User: A lysine near the N terminus stands out at this site on a bacterial DUF2188 domain-containing protein. How does the starting nanobody meet it?

Target: MARKVYWVKPDTDQWKVEHNNVALSRHNTKSAAVDAGTKVAKDNQPSQLRVMKENGTFDYEYTYGDDPFPPKG

Starting nanobody: EVQLVESGGGLVQAGGSLRLSCAASGFTFSKHEMGWYRQAPGKQRVVVASILKSGLAGYPDSVKGRFTISRDNAKNTVYLQMNSLKPEDTAVYYCAKDNDNSDEFSHWGQGTQVTVSS

A model of the two together, with the target as the first chain:
């Protein structure tokens, strides 16, 4: 059950949601791409969404689905 | 055992269309990401379409708008509709299944030849 990785990357004047080097969608704003990427990641768990800054460097990430080291109660 | 069997390739004139099929067995089809790759002689195998278990599809710019991947979970089959074919689309087309242990494709079928004449 390998964790799938989805990226939100800048692409010319747009933002794309990308997986395994193919664009899944393109959006005019970062927030729209993050919304779309979040839905893709949640629909395809276990997953991770990795988001870039406008300059192409890493910004932040979210992990969805099974945590291999969950906190114990 | 994972088995992927491609069909539907052939010779077609430029501007024409083909529909490839990939019959899958040996795994729970609906839980896996599937894709189509192609390899021209002397070149690396490259992705031309992928489809997530949710049904969302992705394409490189070279085929976007011309190729459509789809899946039928009831038939354990993935399809590639190829329209507006060009001579540069000539290649062996492979169906691919994701890896259970990494975020990669790792299982391929035998391939089906697509030849686009000018």
């Amino acid at each position: 059950m390998a964790r799938k990785v989805y990226w939100v990357k800048p692409d010319t004047d747009q933002w794309k949601v990308e997986h395994n080097n193919v664009a899944l969608s393109r959006h005019n704003t970062k927030s729209a791409a993050v919304d779309a990427g979040t839905k893709v990641a949640k629909d395809n768990q276990p997953s991770q969404l990795r988001v870039m800054k406008e300059n192409g460097t890493f910004d932040y990430e979210y992990t969805y689905g099974d945590d291999p080291f969950p906190p114990k109660g | 055992e994972v088995q992927l069997v491609e069909s539907g390739g052939g010779l077609v004139q430029a501007g024409g269309s083909l529909r490839l099929s990939c019959a899958a067995s040996g795994f729970t089809f609906s839980k896996h990401e599937m894709g189509w790759y192609r390899q021209a002689p002397g070149k690396q195998r490259v992705v031309v379409a992928s489809i997530l278990k949710s049904g969302l599809a992705g394409y490189p710019d070279s085929v976007k708008g011309r190729f459509t991947i789809s899946r039928d979970n009831a038939k354990n089959t993935v399809y590639l509709q190829m329209n507006s074919l060009k001579p540069e689309d000539t290649a062996v087309y492979y169906c691919a299944k994701d890896n259970d242990n990494s975020d990669e494709f790792s299982h391929w079928g035998q391939g089906t030849q697509v030849t686009v004449s000018s």

Advisor: All structures and binding effects here are predictions, with no measurements behind them. Numbering is sequential along each chain, not by an antibody scheme.

That lysine, target Lys4, forms salt bridges with the binder's Glu33 in CDR1 and Asp98 and Asp103 in CDR3. In the binder's CDR2, Leu52 and Leu56 cover target Tyr6, Leu24 and Val40, while Lys53 and Ser54 meet target Asn44. Framework Val47 rests against target Val22, and framework Asp61 pairs with target Arg26.

Every swap is in the binder, and each design is compared with the reference, the best design so far.

User: What happens with glycine in place of Ala57 and proline in place of Phe105?

Advisor: Predicted binding is about the same, so the reference stays. Position 57 in CDR2 only grazes the target, and position 105 in CDR3 has no lasting contact either way. Elsewhere, binder Glu33 loses its salt bridge, Asp100 its backbone hydrogen bond and Asp103 its packing, without an evident net cost.

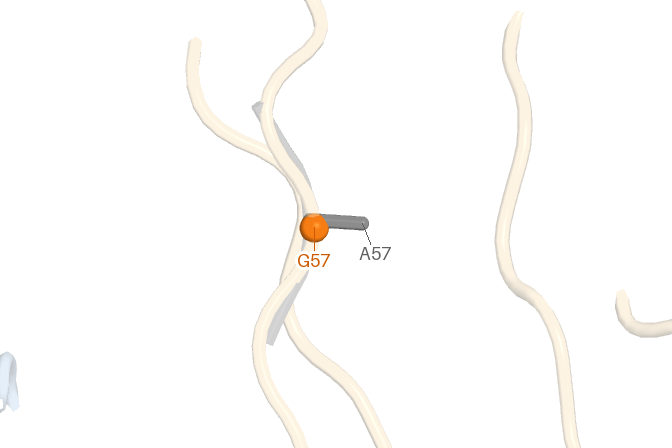
Glycine in place of Ala57, with old side chains gray, new ones orange and target residues blue, though none is near enough to appear here. Only one of the repeated predictions is pictured each time, with dashes for its possible hydrogen bonds; the text counts only contacts that most of the models share.

User: And tryptophan in place of Gly58, with arginine in place of Asp100?

Advisor: Predicted binding is far weaker, and the nanobody has no reliable placement. Gly58 lies beside the target strand at Val22 to Leu24, and Asp100 bonds backbone to backbone with target Ala2. Crowding at the strand or positive charge near target Lys4 could be responsible.

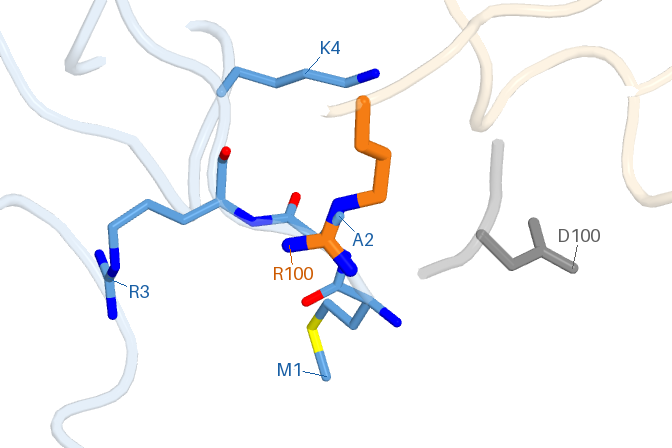
Arginine in place of Asp100, laid onto the earlier pose beside target Met1, Ala2, Arg3 and Lys4.

User: What about tryptophan in place of Asp98 and isoleucine in place of Asn101?

Advisor: This pair makes predicted binding much weaker, leaving the complex uncertain. Asn101 only brushes target Ala2, whereas Asp98 pairs with target Lys4. Tryptophan cannot form that salt bridge, which is a plausible cause, though this design does not separate the swaps.

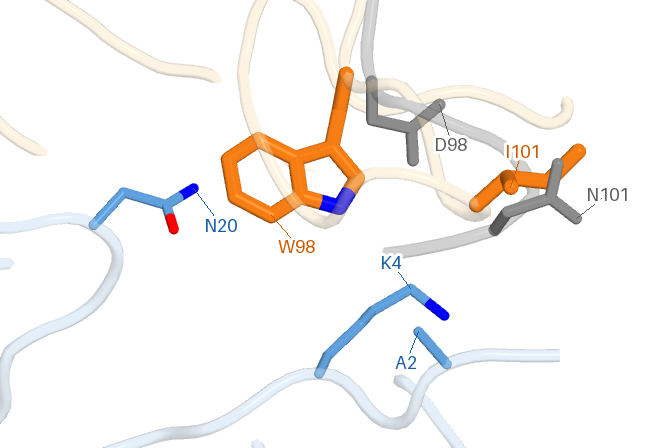
Tryptophan in place of Asp98 and isoleucine in place of Asn101, with target Ala2, Lys4 and Asn20.

User: What does tyrosine in place of His32 do?

Advisor: Predicted binding becomes far weaker, with no dependable pose. This CDR1 histidine has no persistent target contact in the reference, so the contacts do not explain the result.

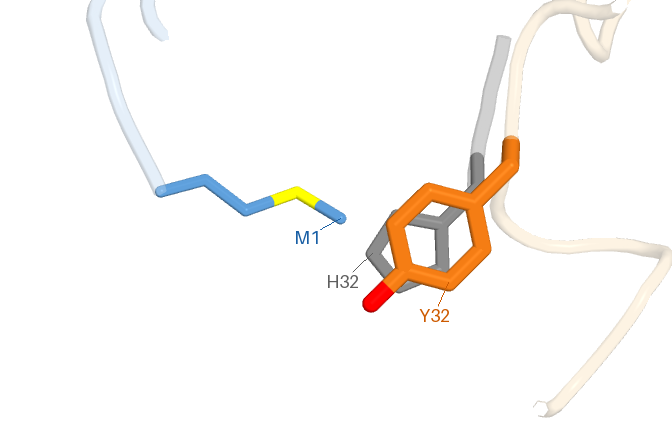
Tyrosine in place of His32, near target Met1.

User: How about phenylalanine in place of Leu52?

Advisor: Much weaker binding is predicted. Leu52 nestles against target Tyr6 and Asn44, but the variant cannot be placed with confidence. Both side chains are hydrophobic, which suggests that shape matters here and that a larger, rigid ring fits poorly.

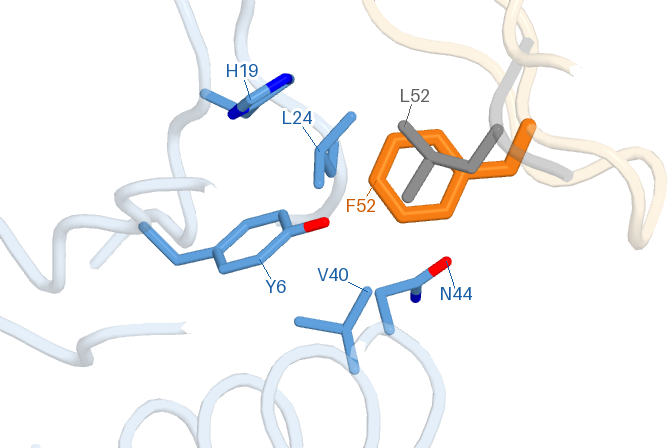
Phenylalanine in place of Leu52, among target Tyr6, His19, Leu24, Val40 and Asn44.

User: What follows from phenylalanine in place of Tyr59 and serine in place of Asn99?

Advisor: Predicted binding is stronger, and this design becomes the reference. Position 59 in CDR2 keeps its backbone hydrogen bond to target Ala23, which needs no ring hydroxyl. Ser99 in CDR3 skims target Ala2, as asparagine does. These unchanged contacts neither explain the gain nor show which swap supplies it.

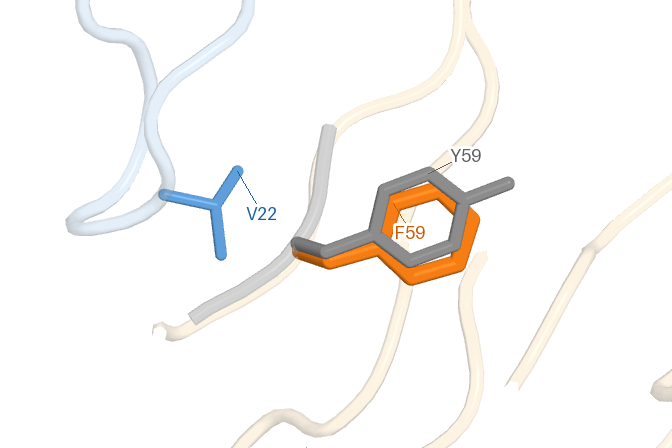
Phenylalanine in place of Tyr59, beside target Val22.

User: And isoleucine in place of Leu52, with glutamate in place of Gly58?

Advisor: The prediction is far weaker binding, without a trustworthy pose. Isoleucine branches closer to the backbone and may disturb the fit against target Tyr6 and Asn44. Glutamate adds bulk and charge where glycine lies close to target Val22 and Leu24. Either could be at fault.

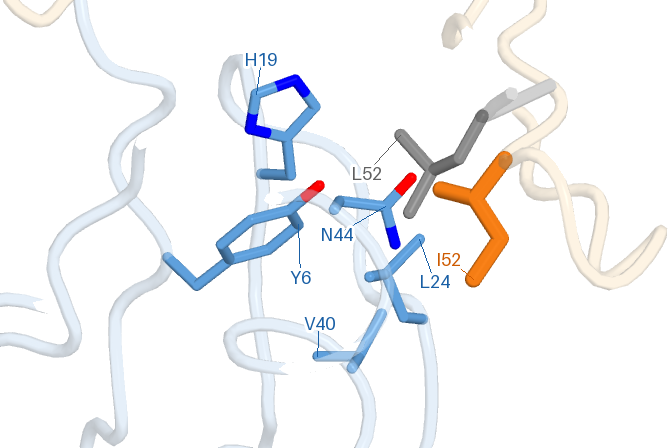
Isoleucine in place of Leu52, with target Tyr6, Leu24, Val40 and Asn44.

User: What about glutamate in place of Lys53?

Advisor: Predicted binding is much weaker. Lysine lies along target Asn44 and hydrogen bonds to the backbone of target Gln45, while glutamate only grazes target Met1 and Asn44. Binder Ser54 also loses its backbone bond to Asn44. The site seems to favor a long hydrogen bond donor, a role a carboxylate cannot fill.

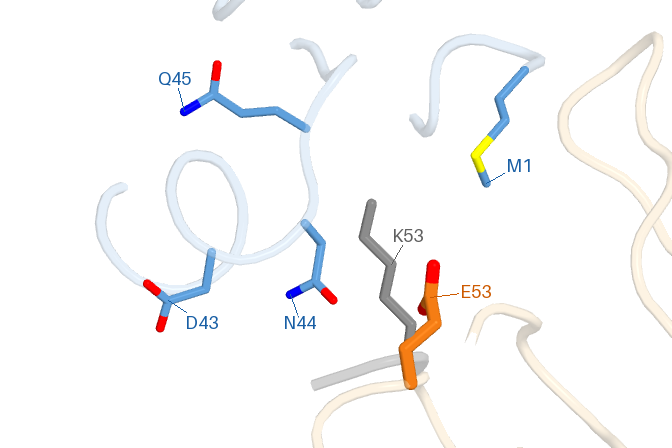
Glutamate in place of Lys53, with target Met1, Asp43, Asn44 and Gln45.

User: How do isoleucine in place of Asn101 and alanine in place of Ser102 fare?

Advisor: Together they give stronger predicted binding, and both enter the reference. These CDR3 positions touch target Ala2 only lightly before and after. Less polar side chains might favor a useful loop shape, but the contacts offer no explanation. The gain does suggest that the earlier loss with Ile101 owes more to Trp98.

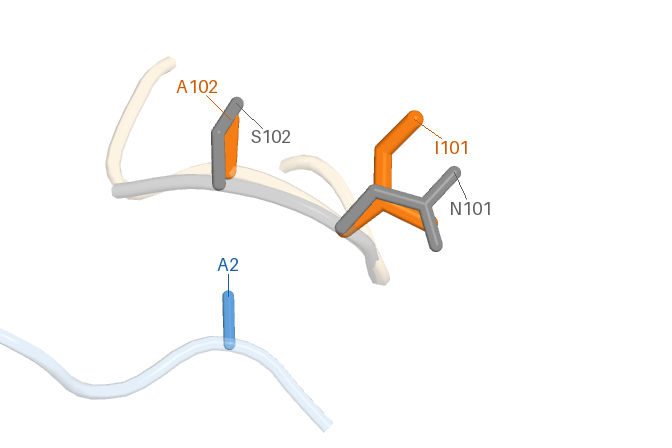
Isoleucine in place of Asn101 and alanine in place of Ser102, near target Ala2.

User: What about phenylalanine in place of Glu33 and tyrosine in place of Asp103?

Advisor: Binding is predicted to be far weaker, and no clear pose emerges. In the reference, Glu33 pairs with target Lys4 and hydrogen bonds to His19. Asp103 lies against Lys4 and bonds to target His19, Asn20 and the Val5 backbone. Aromatic rings probably cannot sustain this polar network.

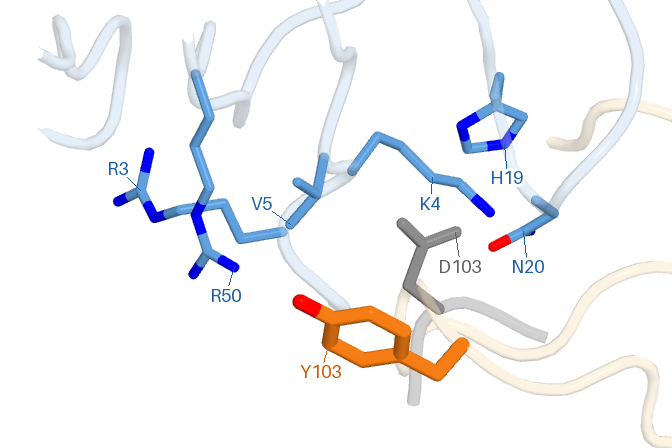
Tyrosine in place of Asp103, laid onto the earlier pose by target Lys4, Val5, His19 and Asn20.

User: And arginine in place of Glu33, with asparagine in place of Ile101?

Advisor: Predicted binding is again much weaker, with the placement unresolved. Arginine puts a positive charge where target Lys4 has an acidic partner, so repulsion is a reasonable inference. Asn101, peripheral to target Ala2 in earlier references, is tolerated there but may contribute.

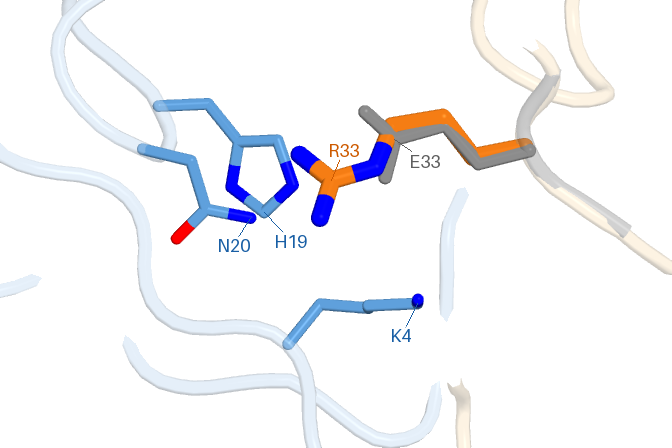
Arginine in place of Glu33, laid onto the earlier pose by target Lys4, His19 and Asn20.

User: What happens with methionine in place of Leu56 and phenylalanine in place of Ser99?

Advisor: Far weaker binding is predicted, with no reliable arrangement of the partners. Flexible methionine may cover target Leu24 and Val40 less snugly than leucine, or phenylalanine may crowd CDR3 near target Ala2. The effects cannot be separated.

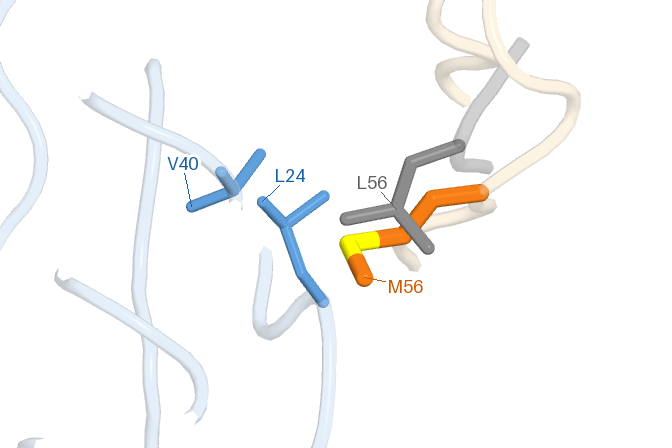
Methionine in place of Leu56, beside target Leu24 and Val40.

User: How about proline in place of Leu52 and leucine in place of Ile101?

Advisor: Predicted binding comes out much weaker. Proline still meets target Asn44 but loses the packing against Tyr6, while Leu101 brushes target Ala2 just as isoleucine does. Binder Asp103 gains packing on target His19. The lost hydrophobic contact or proline's backbone constraint seems the likeliest cause.

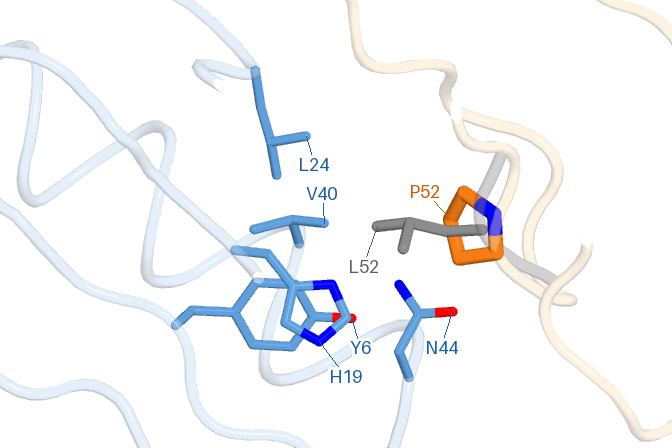
Proline in place of Leu52, with target Tyr6, Leu24, Val40 and Asn44.

User: What about asparagine in place of Ser54 and tyrosine in place of Phe59?

Advisor: Predicted binding is weaker. Ser54 hydrogen bonds to target Asn44 through both backbone and side chain, whereas asparagine merely skims target Asp43 and Asn44. Tyr59 keeps the backbone bond to target Ala23. Serine's short reach probably suits this spot, though reverting position 59 may also cost something.

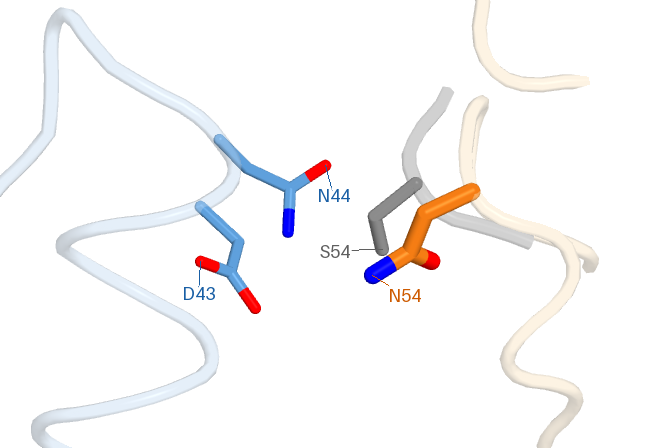
Asparagine in place of Ser54, near target Asp43 and Asn44.

User: And arginine in place of Lys53, with tyrosine in place of Leu56?

Advisor: Predicted binding is essentially unchanged, so neither swap is kept. Arginine preserves the bond to the target's Gln45 backbone and rests on target Phe69 instead of Asn44. Tyrosine keeps target Val40, gives up Leu24, and both packs against and hydrogen bonds to Asp43. Gains and losses may balance.

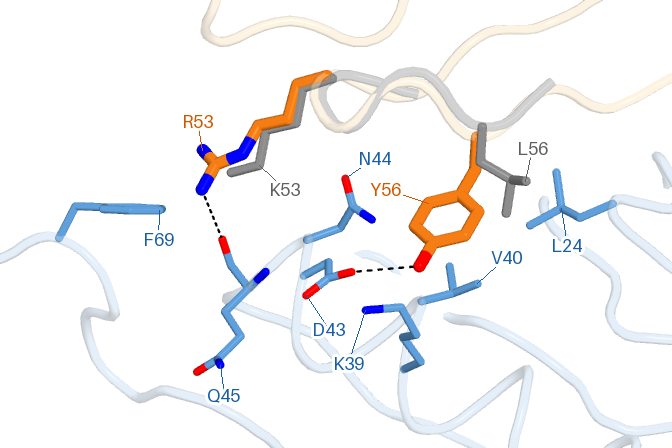
Arginine in place of Lys53 and tyrosine in place of Leu56, with target Leu24, Val40, Asp43, Gln45 and Phe69.

User: What does glycine in place of Ala57 do by itself?

Advisor: It makes predicted binding stronger and joins the reference. Alanine grazes target Leu24, and glycine grazes Ala23 as well, while binder Leu52 gains packing against Leu24. Removing the methyl group may let CDR2 settle closer. The earlier neutral design with Gly57 also carries Pro105 and has a different background, either of which could mask the benefit.

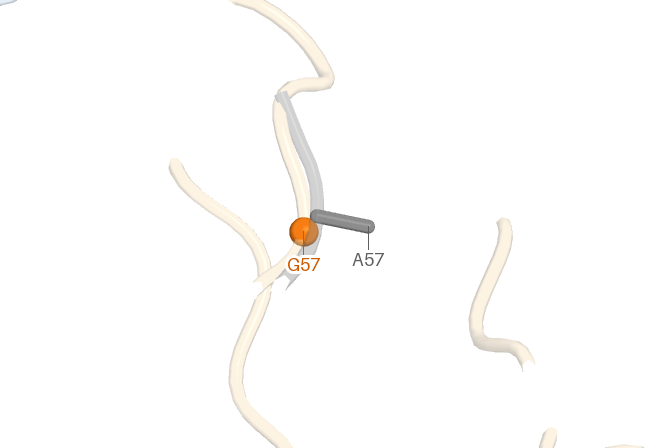
Glycine in place of Ala57, with no target residue close enough to draw.

User: What about tyrosine in place of Ser50 and serine in place of Lys53?

Advisor: Predicted binding is far weaker. Ser50 in CDR2 hardly reaches target Val22, whereas tyrosine presses against target His19, Val22 and Leu24 and hydrogen bonds to the target backbone. Ser53 bonds to target Asn44 but loses Gln45. Although some packing appears elsewhere, binder Phe59 and Asp100 lose their backbone bonds. The new contacts seem to come at the expense of more useful ones.

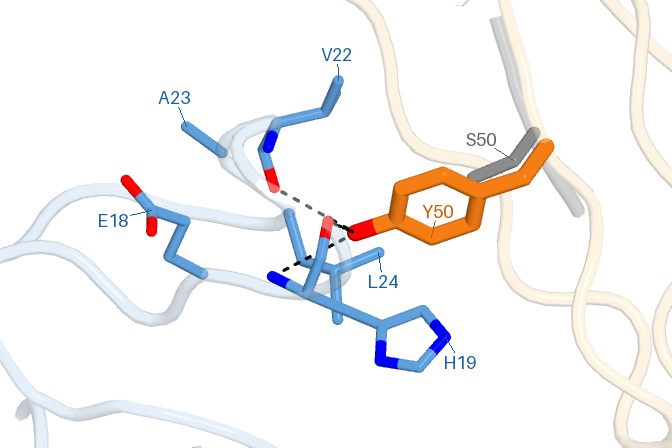
Tyrosine in place of Ser50, with target His19, Val22, Ala23 and Leu24.

User: And tyrosine in place of Phe59, with histidine in place of Asp100?

Advisor: These swaps leave predicted binding much weaker. Tyr59 retains its bond to target Ala23, but His100 loses the backbone bond to target Ala2. Binder Glu33 gains a bond to target Asn20, while His32 loses packing on target Met1, Leu52 loses target Leu24, and Ser54 loses its backbone bond to target Asn44. The whole nanobody may shift, and neither swap is isolated.

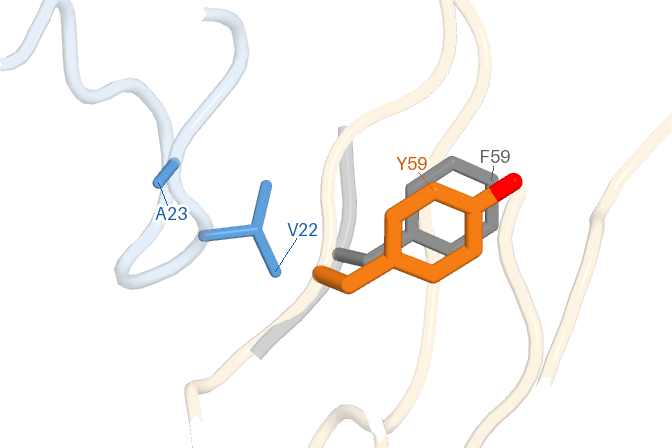
Tyrosine in place of Phe59, beside target Val22 and Ala23.

User: Which design is best overall?

Advisor: It is the one carrying Gly57, Phe59, Ser99, Ile101 and Ala102. Its predicted binding is far stronger than the starting nanobody's, and its interface is modelled with confidence.

Final nanobody: EVQLVESGGGLVQAGGSLRLSCAASGFTFSKHEMGWYRQAPGKQRVVVASILKSGLGGFPDSVKGRFTISRDNAKNTVYLQMNSLKPEDTAVYYCAKDSDIADEFSHWGQGTQVTVSS

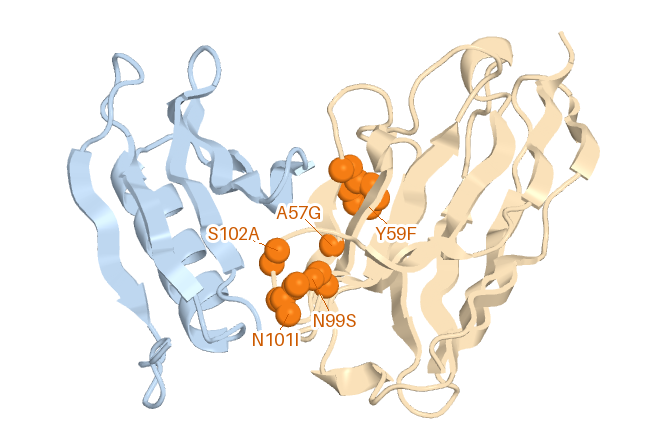
The final complex, with the target pale blue, the binder pale orange and side chains that differ from the start as orange spheres.

User: What does this target want from a binder?

Advisor: The predictions favor acidic side chains at binder positions 33, 98 and 103, around target Lys4, His19 and Asn20. In CDR2 they favor leucine at 52 against target Tyr6 and Leu24, a long positive donor at 53 for the target's Gln45 backbone, and serine at 54 for target Asn44. Position 56 should cover target Val40, with leucine or, at least alongside Arg53, tyrosine. The backbone bonds from binder positions 59 and 100 to target Ala23 and Ala2 appear worth preserving, as does binder His32.

The predicted gains come from modest swaps beside these anchors: glycine at 57, phenylalanine at 59 together with serine at 99, and isoleucine at 101 together with alanine at 102. The predictions argue against reshaping Leu52 or reversing the charge at 53. With less certainty, because those swaps come in pairs, they also argue against replacing the acids near target Lys4 or adding bulk at binder positions 50 and 58.